A proline, set between a glycine and an aspartate in a loop, is the landmark of this site on an NATD1-like protein from Thoracicalcarea. The binder is a helical miniprotein of 89 residues. Every structure and binding outcome here comes from computation, not experiment.

Target sequence: MLTRAAARAGRGQIQQSLMSSAASDLSERQQLTVKHDLDSCELLIEMPGSDAKAYLQYDHGPDGVVDLQHTVVPESFRGKGVAKILAKAAFDYVVEQDLKMKLSCWYLQKYIKDNPSSEHVARVVE

Starting binder: NRRRRIRILIRIIRAILRITERILPRLSERSQRKLRRYQKRLERVIKLLKAMEARLDRTDPERAERELRDLIKYLGIIIRAIIAIIRNN

Backbone model:
């Protein structure tokens, strides 16, 4: 059984593994750019060398409210803080447009409780 | 006056619908689907503007102005999305 017996080699590889993990995380954060696809109503992050994307879907309403509907992060993006980056980008967009927002996405409801900002909170509606 | 502004907006939206209809066959299939969705939203805005005009005499002027301002913001967002569809085609 040689499929990632890394746990067994962990003590001898701990320092190298930690350095490799930290370097990988920093490099990936430096490459994470939020694109705003206005015509499709999405904020998205693409990874170089991957066909996968993470995205946050929204919809504008005629009443000055943006419905922030879904946040989707592929499994390959896990542990990189991608959902937090998308959430902040979405809230900042709503502030920039001087609109209100509805948090239909459960993750965004949790995010704003964990990361309160007066300018974001003031724009939340039911 | 507000009634005149509503009628002007409807004329502008109808002009946008006519222009986008002429452009539609030149776009990719994906862009056509996106543009048709925004055309439906423009038709919805016309209906909302007509409903607003019909109730102007019964609506508090401050509320009417807020509702019109919100519709104008929405229209601006739709127009920017349409421009993006054409540019990104």
């Amino acid at each position: 059984m040689l499929t990632r017996a890394a746990a067994r080699a962990g003590r001898g590889q701990i320092q190298q593994s930690l350095m490799s993990s930290a370097a990988s995380d920093l490099s990936e954060r430096q490459q994470l750019t939020v694109k705003h696809d206005l015509d499709s109503c999405e904020l998205l992050i693409e990874m170089p060398g991957s066909d996968a994307k993470a995205y946050l879907q929204y919809d504008h309403g005629p009443d000055g409210v943006v419905d922030l509907q879904h946040t989707v992060v592929p499994e390959s993006f896990r542990g990189k803080g991608v959902a937090k980056i998308l959430a902040k980008a979405a809230f900042d967009y709503v502030v920039e447009q001087d609109l209100k927002m509805k948090l239909s996405c459960w993750y965004l409801q949790k995010y704003i409780k964990d990361n309160p900002s007066s300018e974001h909170v003031a724009r939340v509606v039911e | 006056n507000r009634r005149r502004r509503i009628r002007i907006l409807i004329r502008i939206i109808r002009a946008i619908l006519r222009i986008t209809e002429r452009i539609l066959p030149r776009l990719s299939e994906r862009s056509q689907r996106k543009l048709r969705r925004y055309q439906k939203r423009l038709e919805r805005v016309i209906k909302l503007l007509k409903a607003m005009e019909a109730r102007l005499d019964r609506t508090d002027p401050e509320r009417a102005e807020r509702e019109l301002r919100d519709l104008i913001k929405y229209l601006g967002i739709i127009i920017r999305a349409i421009i993006a569809i054409i540019r990104n085609n």

The binder's helices 2 and 3 face that proline, target P62, along with target D39, D59, H60 and D98. Each mutant makes replacements in the parent, meaning the best design so far, and is compared with it.

## Mutant 1

Q: Does R26H/R41K leave the target bound more firmly than the starting binder does?

A: Yes, more firmly by prediction, and this becomes the parent. On binder helix 2, K41 keeps arginine's positive charge and its salt bridge to target D59. Position 26, on helix 1, has no lasting contact before or after. These contacts do not explain the gain.

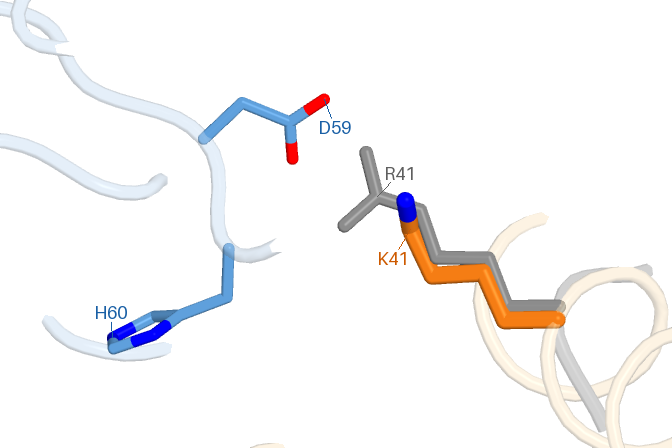
R41K beside target D59 and H60, with the old side chain gray, the new one orange and target residues blue. Each close-up shows one of several predicted models, with close polar atoms joined by dashes; some don't hold up in repeat predictions, and the text doesn't count them.

## Mutant 2

Q: Suppose K73R/I85H is introduced. What happens to binding?

A: It is predicted to weaken sharply, so the parent stays. On binder helix 3, R73 keeps lysine's hydrogen bond to the target D98 backbone and meets target L99, but loses the salt bridge to D98. H85 still rests on target D39 and adds a hydrogen bond to it, as does binder Y38. However, binder L71 leaves target P62 and binder A84 leaves D39. The new hydrogen bonds apparently cannot repay these losses.

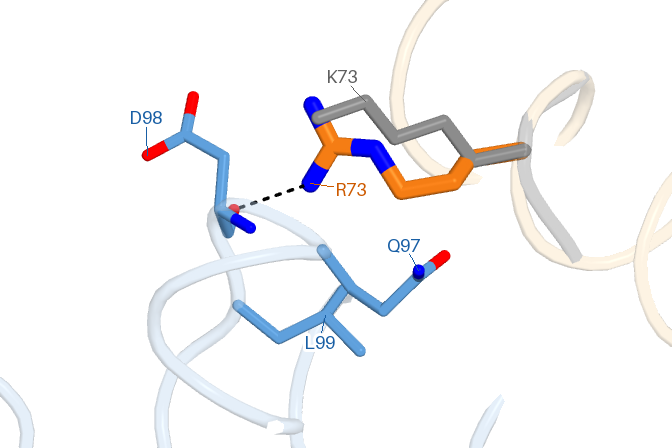
K73R near target Q97, D98 and L99, with the old binder laid onto the new pose.

## Mutant 3

Q: Does L71F/Y74F/I77A compromise binding relative to the parent?

A: Yes, severely: the prediction finds no reliable pose, and the mutant is dropped. In the parent, binder L71 lies against target P62, Y74 covers target H60, G61 and P62, and I77 meets H60. Enlarging one side chain while trimming the others may spoil a close fit along helix 3.

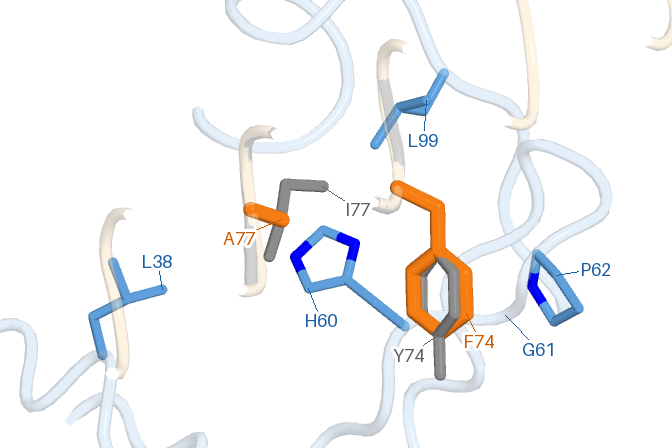
Y74F and I77A overlaid on the parent's pose, near target H60, G61 and P62.

## Mutant 4

Q: Is binding lower or higher after K41I/L48K?

A: Much lower, as modelled, with no dependable placement, so neither replacement is kept. Isoleucine cannot make binder K41's salt bridge to target D59, and lysine brings a charge to where binder L48 touches the nonpolar ring of target P62. Either mismatch could be responsible.

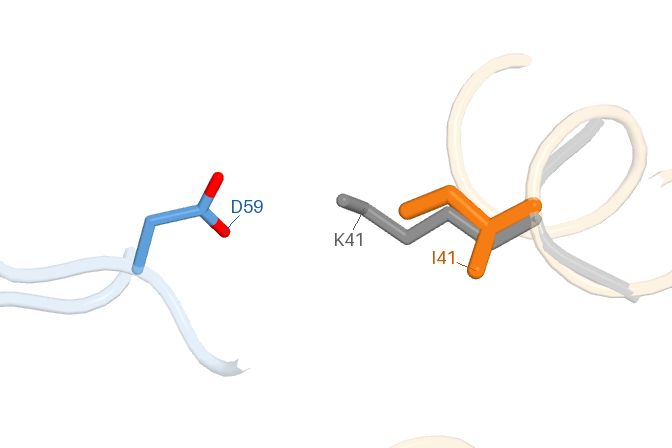
K41I overlaid on the parent's pose, beside target D59.

## Mutant 5

Q: Suppose someone swaps in R44Y/D70Y. Is that an upgrade?

A: No, a predicted downgrade, and the parent remains. Binder R44 has no stable contact, and Y44 only grazes target P62. Binder D70 rests on target D63, while Y70 spreads over D63, G64 and L99. The contacts leave the decline unexplained, but touching more of the target is evidently not enough.

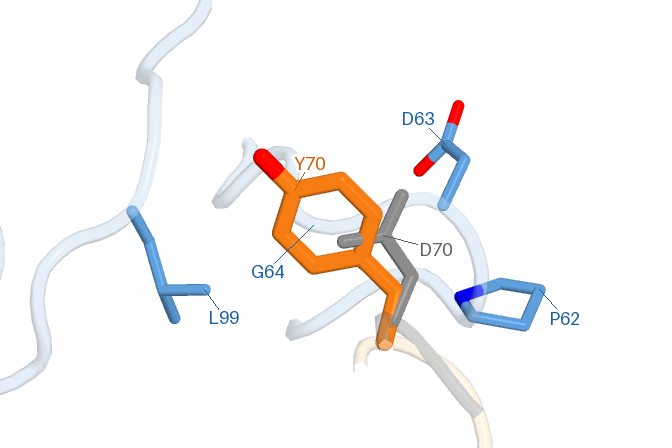
D70Y with target P62, D63, G64 and L99.

## Mutant 6

Q: Does D70R/I77K/A84V improve or worsen binding?

A: It worsens predicted binding greatly, leaving the pose uncertain, and is discarded. Arginine at binder position 70 might seem a natural partner for target D63. But the mutant also puts a charge where I77 meets target H60, and adds bulk where A84 meets target D39. Their effects cannot be separated.

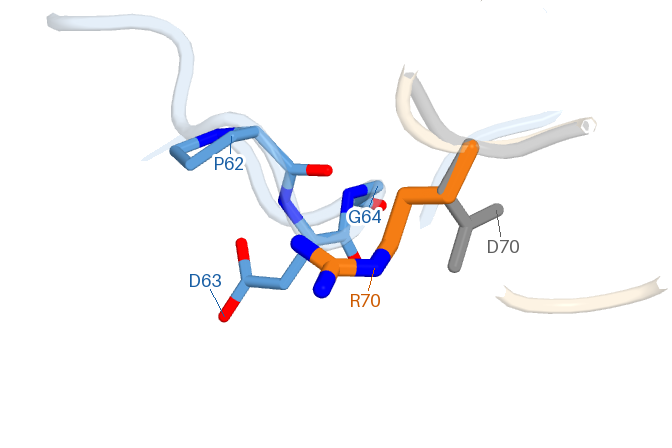
D70R overlaid on the parent's pose, near target P62, D63 and G64.

## Mutant 7

Q: Is the target held more firmly with Y38M/L71I/I77T?

A: No, far less firmly by prediction; no convincing pose emerges, and the parent stands. Binder Y38 lies on target D39 and hydrogen-bonds to its backbone, which methionine's side chain is ill suited to do. Isoleucine reshapes the L71 contact with target P62, and threonine makes the I77 contact with target H60 smaller and more polar. The damage may be cumulative.

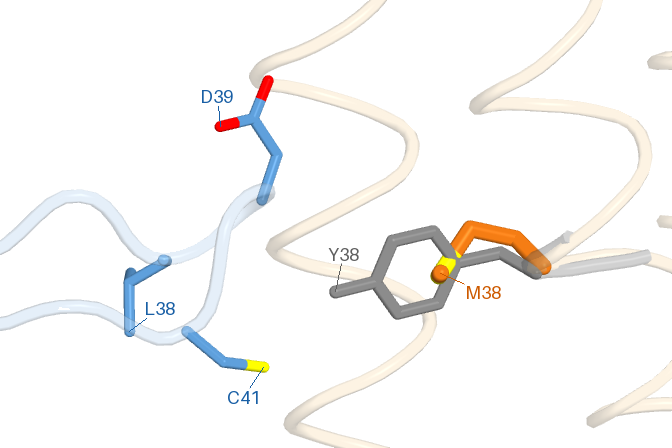
Y38M with target L38, D39 and C41.

## Mutant 8

Q: Suppose Y38T is introduced alone. What happens to binding?

A: Probably little change, the model says, and the parent is retained. Binder T38 gives up both the packing on target D39 and the hydrogen bond to its backbone. Tyrosine therefore seems to contribute little overall, perhaps because burying its hydroxyl offsets what its contacts earn.

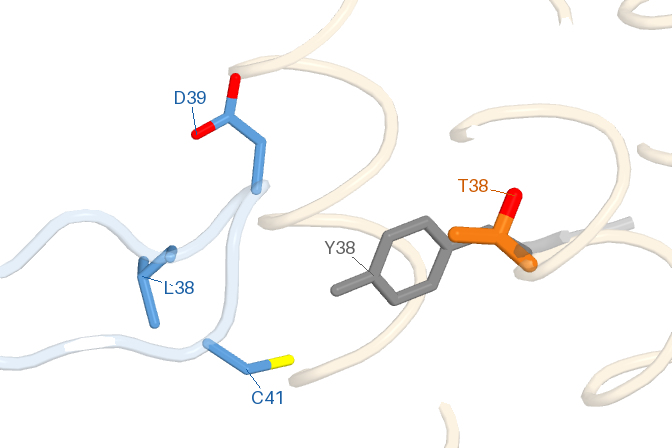
Y38T with target L38, D39 and C41.

## Mutant 9

Q: Does D70W/L71S/A84G compromise binding?

A: Yes, heavily in the prediction, which settles on no credible pose, so it is set aside. Tryptophan adds bulk where binder D70 meets target D63, and serine removes the nonpolar surface L71 offers target P62. Glycine deletes A84's methyl group beside target D39 and may loosen the helix. Any of these could contribute.

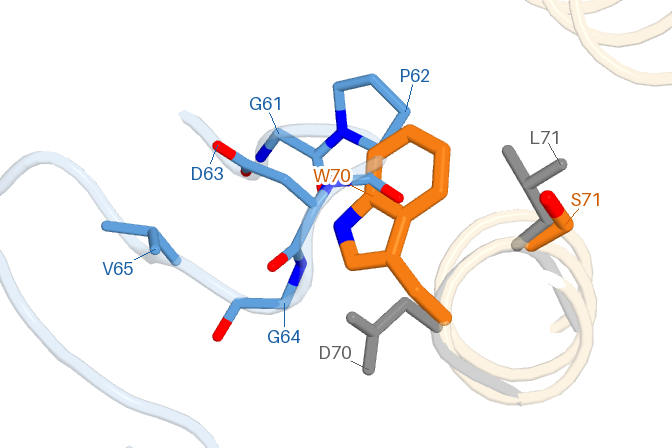
D70W and L71S overlaid on the parent's pose, along target G61 to V65.

## Mutant 10

Q: Is binding lower or higher after K34Y/D70N/A81Y?

A: Lower, as computed, so the parent continues. Binder A81 only brushes target L38 and D39, whereas Y81 lies against target L38, C41 and H60 and hydrogen-bonds to target Y58 and Y93. Binder N70 stays on target D63 and adds a backbone hydrogen bond, and binder R30 pairs with target D37.

Against this, binder Y34 merely leans on target D39 and S40, forfeiting lysine's salt bridge and hydrogen bond to them. Binder K73 also loses its salt bridge to target D98, and binder A84 shifts from target D39 to L38. The lost ion pairs may outweigh the additions.

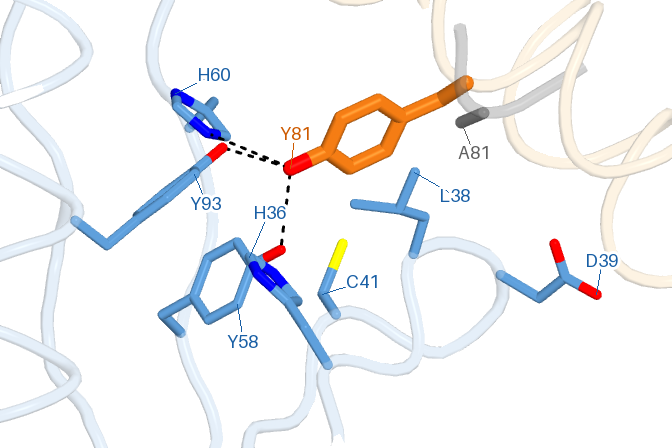
A81Y among target L38, C41, Y58, H60 and Y93.

## Mutant 11

Q: Would swapping in Y38N/L48I/Y74F be an upgrade?

A: No, a downgrade by prediction, and it is not kept. Binder I48 still meets target P62, and F74 still covers target H60 to P62. Binder N38 and A84 both lose touch with target D39. Since Y38T gives up that contact harmlessly, subtler changes in fit at 48 or 74 may matter, though neither is isolated.

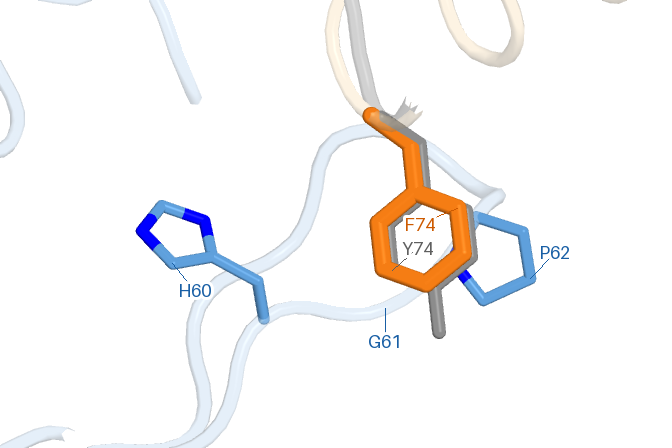
Y74F against target H60, G61 and P62.

## Mutant 12

Q: Does K41N/K73S/I77V improve or worsen binding?

A: Predicted binding worsens drastically, with no trustworthy pose, so the parent holds. The binder loses the lysines that pair with target D59 and D98, and valine shortens its reach toward target H60. Removing positive charge opposite an acidic surface is a plausible cause.

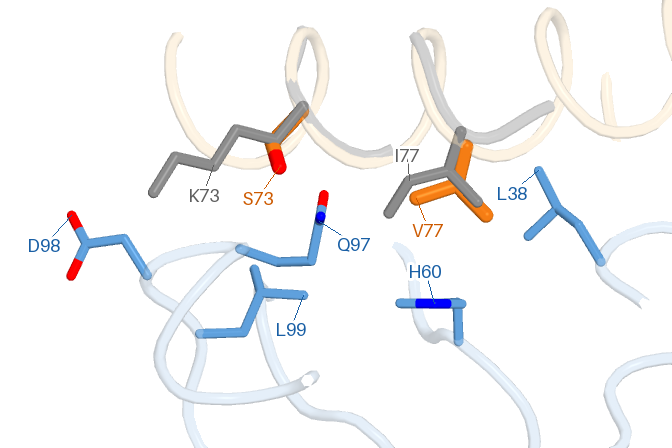
I77V and K73S overlaid on the parent's pose, near target H60, Q97, D98 and L99.

## Mutant 13

Q: Does E43R/E67Q/I85V hold the target more firmly?

A: Yes, more firmly in the model, and it becomes the parent. Binder positions 43 and 67 have no persistent contact either way. V85 rests on target D39 as isoleucine does, and binder N88 gains a hydrogen bond to D39. The smaller valine may let the helix end settle closer, and losing glutamates may suit the acidic site, but credit cannot be assigned.

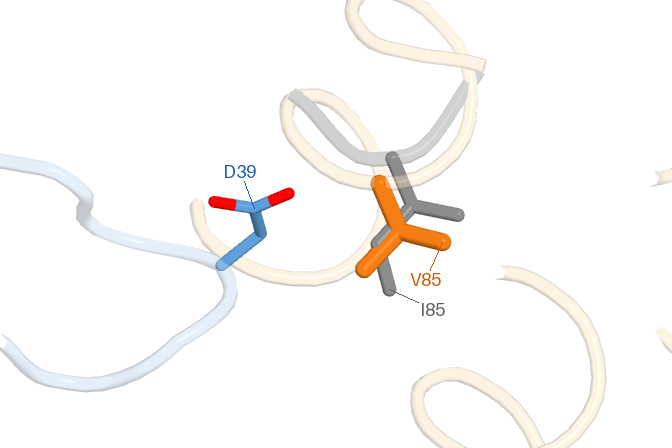
I85V beside target D39.

## Mutant 14

Q: Suppose K73V is introduced. What happens to binding?

A: It is expected to weaken, so lysine stays. In this parent, binder K73 hydrogen-bonds to the backbone of target Q97 and D98 and lies along target L99. Valine only skims L99, and a new contact between binder R44 and target P62 does not compensate. Lysine's reach and donor tip appear to matter.

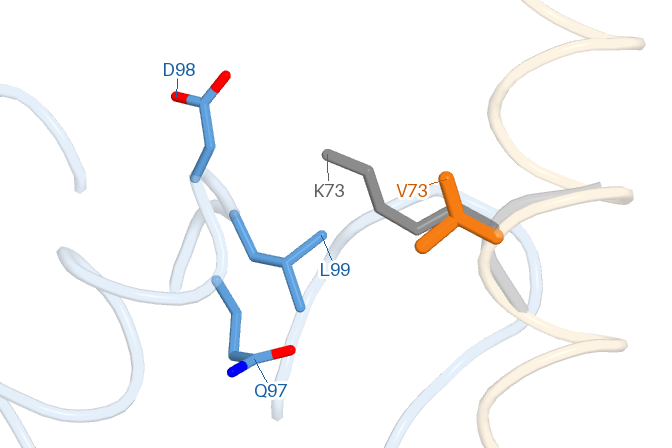
K73V near target Q97, D98 and L99.

## Mutant 15

Q: Does Y38F compromise binding?

A: No, it is a predicted improvement and is carried forward. In this parent, binder Y38 offers only a hydrogen bond to the target D39 backbone. F38 instead packs against target D39 and C41. Shedding the hydroxyl probably lets the ring sit better, consistent with Y38T showing that hydrogen bond to be dispensable.

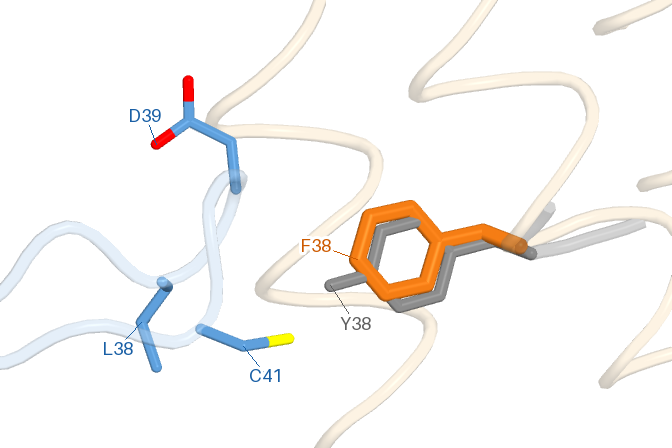
Y38F with target L38, D39 and C41.

## Mutant 16

Q: Is binding lower or higher after L48F?

A: Lower, by prediction, so leucine stays. Binder L48 rests on target P62, but F48 makes no consistent contact. Aromatic rings often stack well on proline, yet this one seems to be the wrong shape for the space.

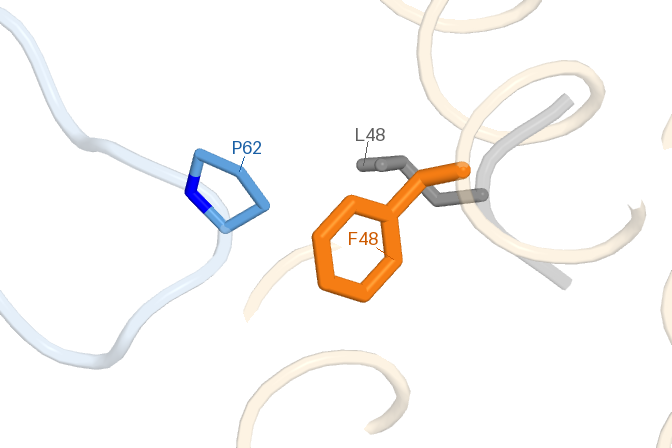
L48F beside target P62.

## What the target wants

The best design is mutant 15, carrying R26H/Y38F/R41K/E43R/E67Q/I85V. Its modelled interface is confident, and its predicted binding is far better than the starting binder's.

Final binder: NRRRRIRILIRIIRAILRITERILPHLSERSQRKLRRFQKKLRRVIKLLKAMEARLDRTDPERAERQLRDLIKYLGIIIRAIIAVIRNN

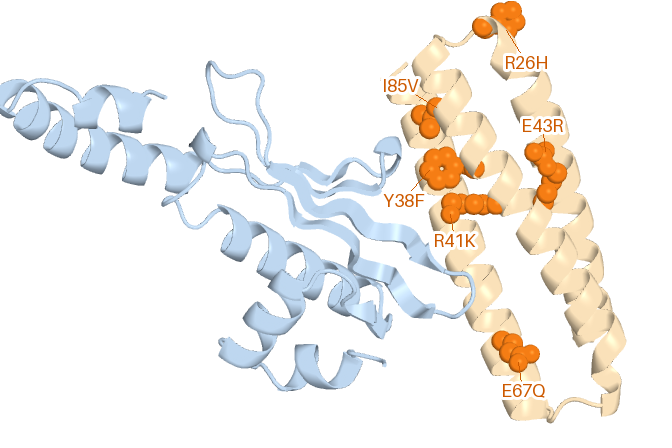
The final complex, with the target pale blue, the binder pale orange and side chains that differ from the start as orange spheres.

The predictions favor close packing on target H60 to P62 by binder L48, L71, Y74 and I77. Around target D39, they favor a hydroxyl-free ring at binder position 38, with compact A84 and V85 and a hydrogen bond from N88. Long, positive side chains supply the other polar anchors: binder K34 to target D39 and S40, K41 to D59, K73 to the Q97 and D98 backbone, and R80 to Q97.

Single replacements give the clearest guidance: phenylalanine at 38, lysine over valine at 73, and leucine over phenylalanine at 48. Combined replacements suggest avoiding charged or polar groups in the nonpolar patch, aromatic bulk at 70, and trading away the lysines for broader contact.